The target is a bacterial DUF488 domain-containing protein.

Target sequence: MARRRHAIHLKRAYAAAAPEDGQRLLIDALWPRGVSKEALQAEAWLKGLAPSTALRTWFGHDPARWEAFRERYFAELEANPQAVAELRAYLDRGAVTLLYGARDETHNNAVALRQWLQSKPASGRR

Starting minibinder: PAELFRAAFEGGTEDEQEIRLYQVLERAQDALFKRDDEEHRRRRDELWDNYEAALYEIRRRAAQ

Computed backbone of the complex, before any changes:
């Protein structure tokens, strides 16, 4: 099989939009503080992809909890195929940028979501 | 803590209080998201200030 996966970029919602971002998708439960719709330029707000409130609150962006957070978040994604299918529809059309608000650019839900997506087959044959 | 968030402090563990606090923030923000004029942006920013102050207070009490 020769088809390539479309790129999945990550960008803080507070960073400026750029043409190379492709399809800009907000994946947090909350709208980023102080950012207008014009500035964010989100094509969609996919709230169903956000970790549950309990999981987010427990995690608190504590690096010591990162691996447990990933495991539990991946389980939540597996249990929400409708939300995942919505994101995959965007990915089928082209590159996406996952927009997130977290200050920690290493240990956040967008990083975990991309890792999960990249660990799943694109369902390609051959 | 701001009146909107006071119920989050009523009982429960620190984790349960933070969950309730976040849920209040999420619902209140959804109500303010419908428009993007200066008044609504100011109210959303004020909401965030009140949330962060309440979160700080929950964590301060838990650290005693």
């Amino acid at each position: 099989m020769a088809r390539r996966r479309h790129a999945i970029h990550l960008k803080r919602a507070y960073a400026a939009a750029a043409p190379e971002d492709g399809q800009r998708l907000l994946i947090d439960a909350l709208w980023p503080r102080g950012v207008s719709k014009e500035a964010l330029q989100a094509e969609a707000w996919l709230k169903g992809l956000a970790p549950s409130t309990a999981l987010r609150t427990w995690f608190g962006h504590d690096p010591a909890r990162w691996e447990a957070f990933r495991e539990r978040y991946f389980a939540e994604l597996e249990a929400n195929p409708q939300a995942v299918a919505e994101l995959r529809a965007y990915l089928d059309r082209g590159a996406v940028t996952l927009l997130y608000g977290a200050r920690d650019e290493t240990h956040n839900n967008a990083v975990a979501l991309r890792q999960w997506l990249q660990s799943k087959p694109a369902s390609g044959r051959r | 803590p701001a009146e909107l968030f006071r119920a989050a402090f009523e009982g429960g563990t620190e984790d349960e209080q933070e969950i309730r606090l976040y849920q209040v923030l999420e619902r209140a923000q959804d109500a303010l998201f419908k428009r993007d004029d200066e008044e609504h942006r100011r109210r959303r920013d004020e909401l965030w200030d009140n949330y962060e102050a309440a979160l700080y207070e929950i964590r301060r009490r838990a650290a005693q």

All structures and binding effects described here were computed rather than measured.

The first round, E26M/D49W, replaced the binder's Glu26, which lay against target Leu30 from helix 2, and Asp49, which formed a salt bridge to target Arg33 from helix 3. Predicted binding was essentially unchanged, and the starting design remained the reference. Met26 added contact with target Ala29, but Trp49 only grazed Arg33, and the binder's Asp45 also lost its bridge to that arginine. Extra packing may have offset the lost charge pairing.

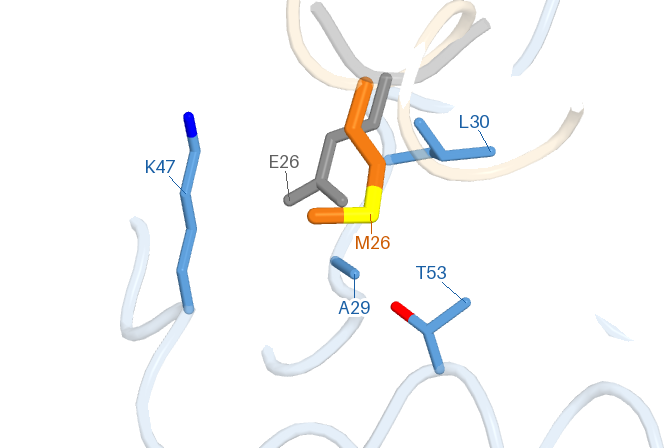
E26M beside target Ala29 and Leu30, with the old side chain gray, the new one orange and target residues blue. Only one of the repeated predictions is pictured each time, with dashes for its possible hydrogen bonds; a bond that most other predictions lack is treated as absent in the text.

F33R/D49P changed Asp49 together with Phe33, a helix 2 residue nestled against target Trp31, Lys37 and Trp45. The pair was predicted to be damaging, and no reliable binding geometry emerged. A charge beside Lys37 and a proline within a helix were both plausible causes.

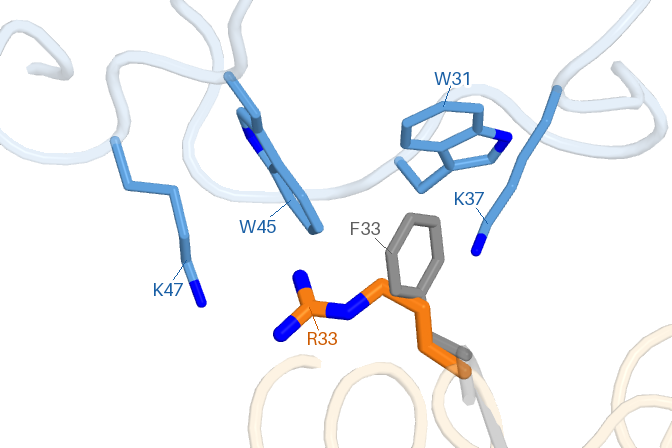
F33R laid onto the reference pose, near target Trp31, Lys37 and Trp45.

E26I/Q29N altered two helix 2 neighbours of target Leu30, of which Gln29 also touched target Trp31 and hydrogen-bonded to its backbone. The modelled interaction got much weaker, and the binder's placement became uncertain. The shorter asparagine may not have reached that backbone, although its effect could not be separated from the isoleucine's.

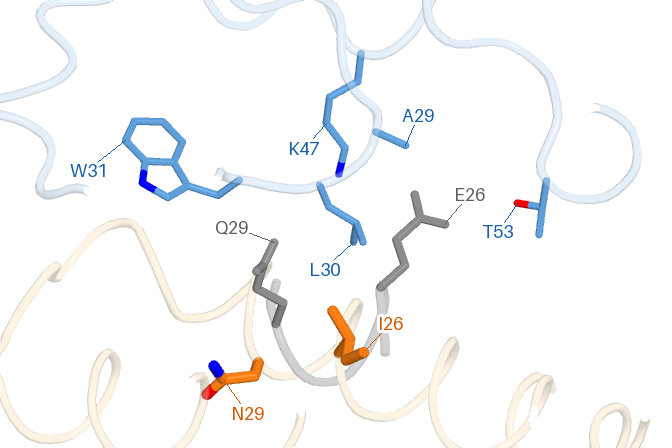
E26I/Q29N laid onto the reference pose, near target Leu30 and Trp31.

In helix 2, E18H replaced a glutamate that only brushed target Thr57. It was predicted to be tolerated but was not kept. His18 lay more fully against Thr57 while the binder's Asp45 lost its salt bridge, changes that perhaps cancelled.

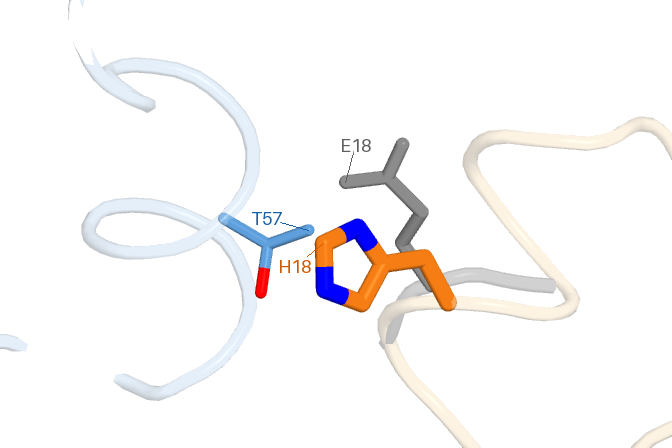
E18H next to target Thr57.

I19L/L25E exchanged two nonpolar helix 2 residues: Ile19, resting on target Ala54 and Thr57, and Leu25, resting on target Leu30. Predicted binding was reduced. The new contacts could not be assigned with confidence, but a carboxylate would probably be a poor partner for Leu30.

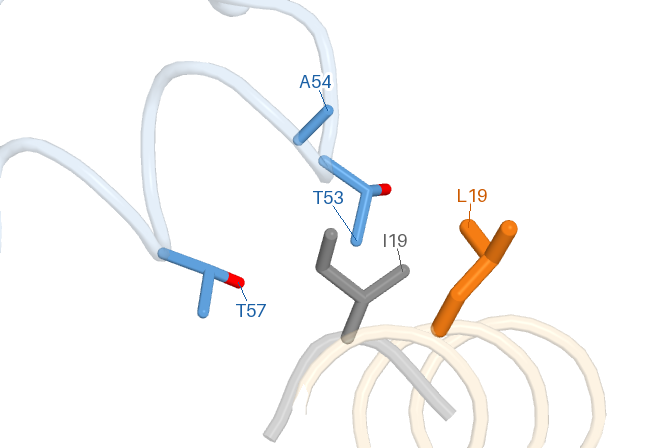
I19L near target Thr53, Ala54 and Thr57.

The binder's Asp36, in the loop between helices 2 and 3, touched target Lys37 and hydrogen-bonded to its backbone. D36T was predicted to diminish binding and left the complex poorly defined. Threonine, branched and uncharged, may have been unable to reproduce the aspartate's hydrogen bond.

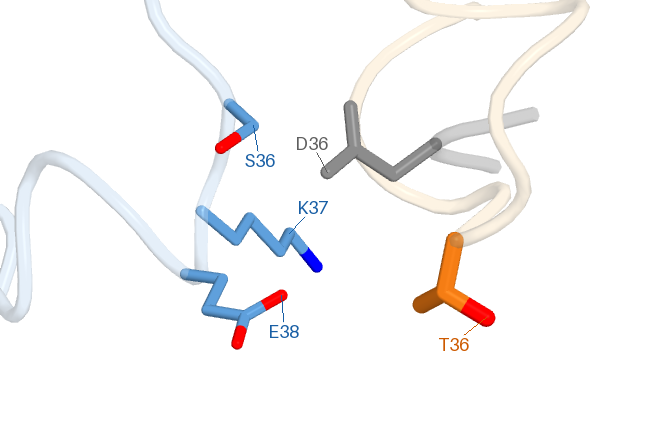
D36T beside target Ser36, Lys37 and Glu38.

Y51H/E52V changed helix 3, where Tyr51 had no consistent target contact and Glu52 paired with target Arg33. The mutations were expected to reduce affinity. No dependable pose was obtained, though valine cannot form a salt bridge, making that loss a likely contributor.

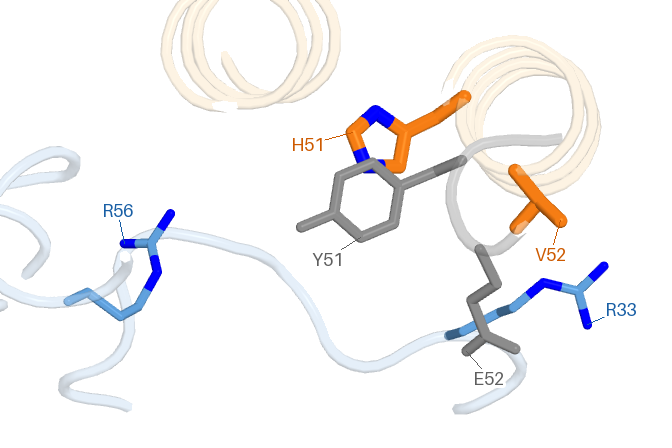
Y51H/E52V with target Arg33 and Arg56.

F33M, still on the starting design, replaced the ring lying against target Trp31, Lys37 and Trp45. Predicted binding was greatly improved, and this variant became the reference. Met33 kept all three partners and added a backbone hydrogen bond with Lys37. Its flexible, nonpolar side chain probably fitted against the tryptophans more easily than a rigid ring.

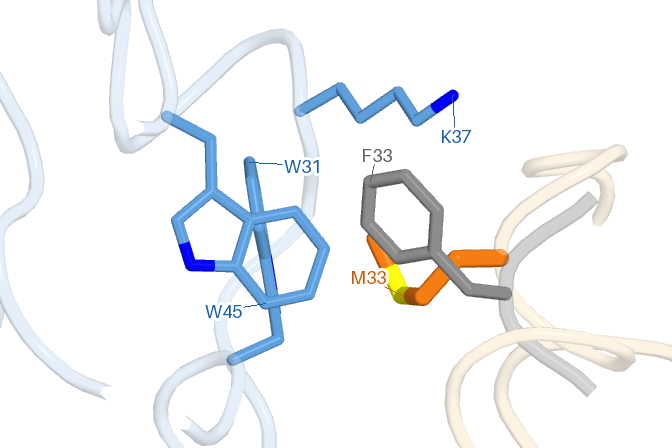
F33M among target Trp31, Lys37 and Trp45.

I19R/D49Y removed Ile19, now touching target Thr53, Ala54 and Thr57, along with the Asp49 bridge to target Arg33. This round was predicted to be severely damaging. Arg19 retained only Ala54, and Tyr49 scarcely reached Arg33, although the binder's Tyr22 gained contact with Thr57. Poorer packing and the missing charge pair may both have mattered.

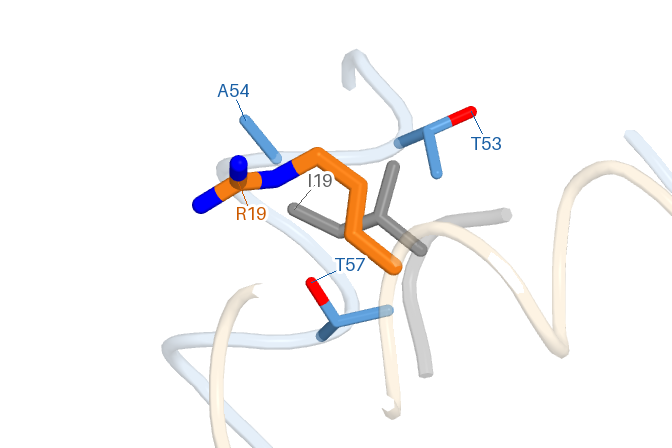
I19R facing target Thr53, Ala54 and Thr57.

D15E/Y22F acted on helix 2. Asp15 had skimmed target Thr57, while Tyr22 lay against target Leu30, Thr53 and Arg56, hydrogen-bonding to the arginine. The modelled interaction got stronger, and both mutations entered the reference. Phe22 gave up the hydrogen bond but added target Ala29, whereas Glu15 made only glancing contacts with target Ala54, Thr57 and Trp58. A fully nonpolar ring may have suited this patch, but neither mutation was tested alone.

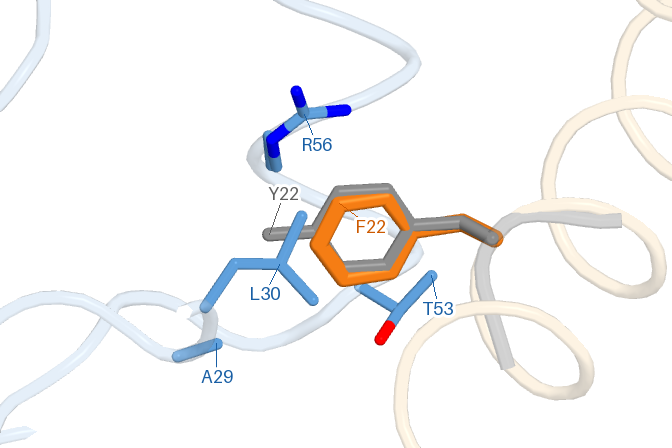
Y22F against target Ala29, Leu30, Thr53 and Arg56.

F22L/W48Y replaced that ring and Trp48, which contacted target Leu30 and Arg33 from helix 3. Predicted binding was about unchanged, so the reference stood. Leu22 touched only target Thr53, and Tyr48 left Leu30 but kept Arg33 and hydrogen-bonded to the backbone of target Trp31. The binder's Glu26 switched from target Lys47 to Thr53 and Arg56, while its Ile19 lost Thr53 and its Asp45 lost the Arg33 bridge. The new polar bonds may have balanced these losses.

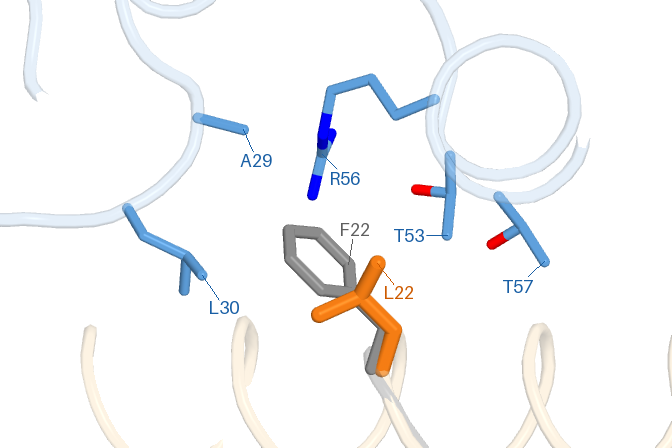
F22L with target Ala29, Leu30, Thr53 and Arg56.

E18D/I19E shortened Glu18, at the edge of target Thr57, and put a charge where Ile19 met target Thr53, Ala54 and Thr57. Together they were predicted to diminish binding. Asp18 gained a salt bridge to target Arg56 and leaned on Thr57, but Glu19 lost Thr57, and the binder's Arg41 parted from target Ser36. The cost of shielding Glu19 from water possibly outweighed the new bridge.

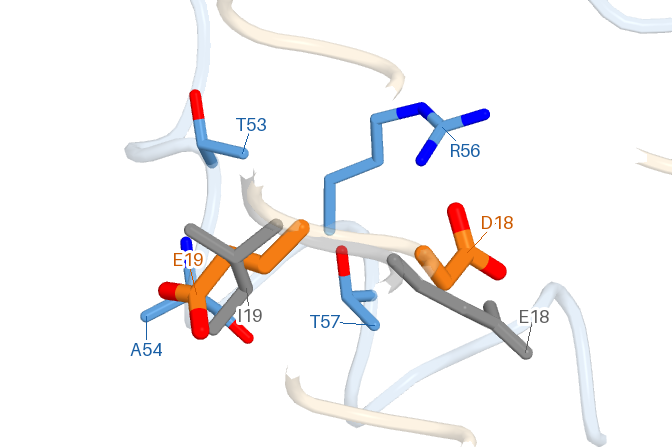
E18D/I19E near target Thr53, Ala54, Arg56 and Thr57.

Q29Y placed an aromatic ring where Gln29 met target Leu30 and Trp31 and bonded to the latter's backbone. Predicted binding was sharply reduced. Tyr29 preserved those interactions, and only the contact of binder Arg41 with target Ser36 disappeared, so the contacts did not explain so large an effect.

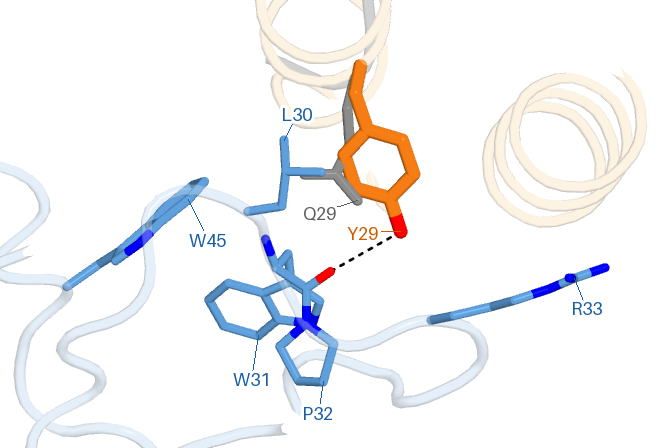
Q29Y beside target Leu30, Trp31 and Pro32.

Gln23, on helix 2, rested against target Thr53. Q23E was predicted to be tolerated, without displacing the reference. Glu23 made the same contact, suggesting that charge mattered little there when shape was conserved.

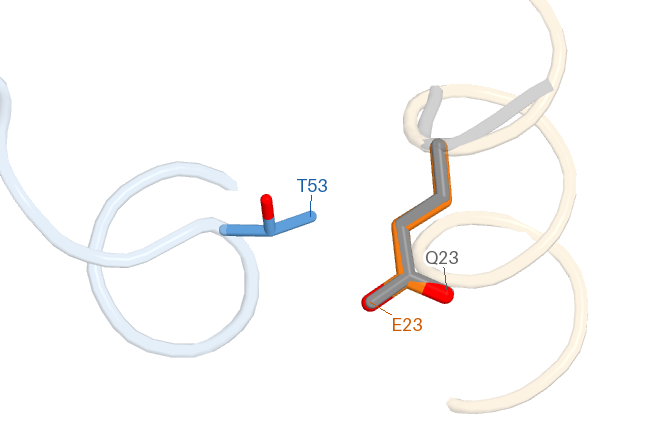
Q23E next to target Thr53.

L25M/D45L changed Leu25, against target Leu30, and helix 3's Asp45, which held target Arg33 through a salt bridge and a backbone hydrogen bond. The combination was expected to enhance affinity and became the reference. Met25 stayed on Leu30, while Leu45 lightly touched target Arg33 and Gly34. Methionine may have fitted better, and Asp45 may have been dispensable with two other acids nearby, but the contributions were not separated.

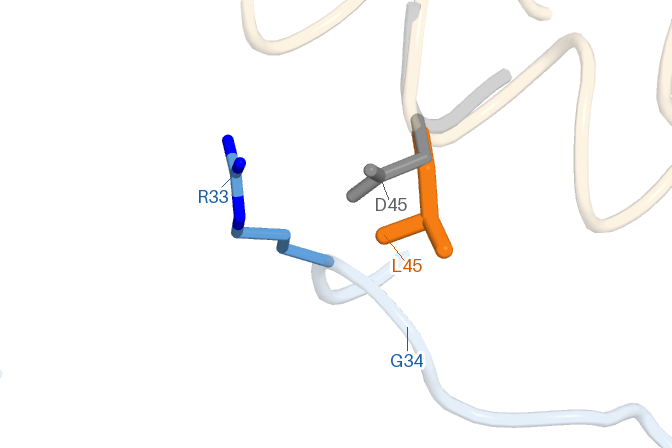
D45L near target Arg33 and Gly34.

M33Y put a ring in place of the methionine that met target Trp31, Lys37 and Trp45. The modelled interaction got weaker. Tyr33 kept these partners and the backbone hydrogen bond, and the binder's Trp48 even gained a bond to the Trp31 backbone. The contacts thus offered no explanation, though the result agreed with the earlier preference for methionine over phenylalanine.

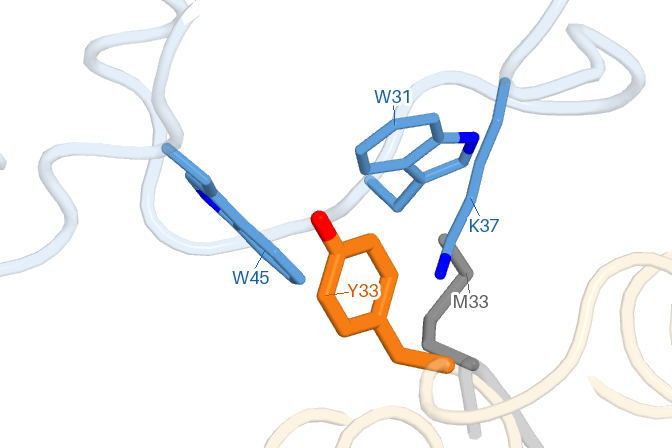
M33Y among target Trp31, Lys37 and Trp45.

The best design overall carried D15E/Y22F/L25M/F33M/D45L. Its interface was modelled with confidence, and its predicted binding was greatly improved over the start.

Final sequence: PAELFRAAFEGGTEEEQEIRLFQVMERAQDALMKRDDEEHRRRRLELWDNYEAALYEIRRRAAQ

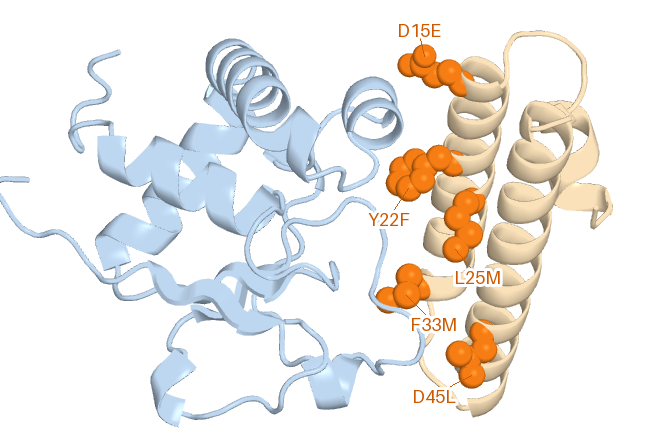
The final complex, with the target pale blue, the binder pale orange and side chains that differ from the start as orange spheres.

The predictions favored a binder whose helix 2 presented mostly nonpolar side chains. The clearest preference was for flexible Met33, rather than phenylalanine or tyrosine, against target Trp31, Lys37 and Trp45. The binder's Phe22 and Met25 covered target Leu30, though each arrived with a second mutation, and its Ile19 covered target Thr53, Ala54 and Thr57.

Among the binder's polar residues, Gln29 and Asp36 were favored, bonding to the target backbone at Trp31 and Lys37. Acids met the target's positive charges, with Glu26 and Asp30 at Lys47, and Asp49 and Glu52 joining Trp48 at Arg33, while an acid at position 45 appeared unnecessary. The predictions argued against tyrosine at binder position 29 and threonine at 36. Less directly, through paired mutations, they also discouraged charges at 19, 25 or 33, a shorter side chain at 29, proline in helix 3 and removal of Glu52.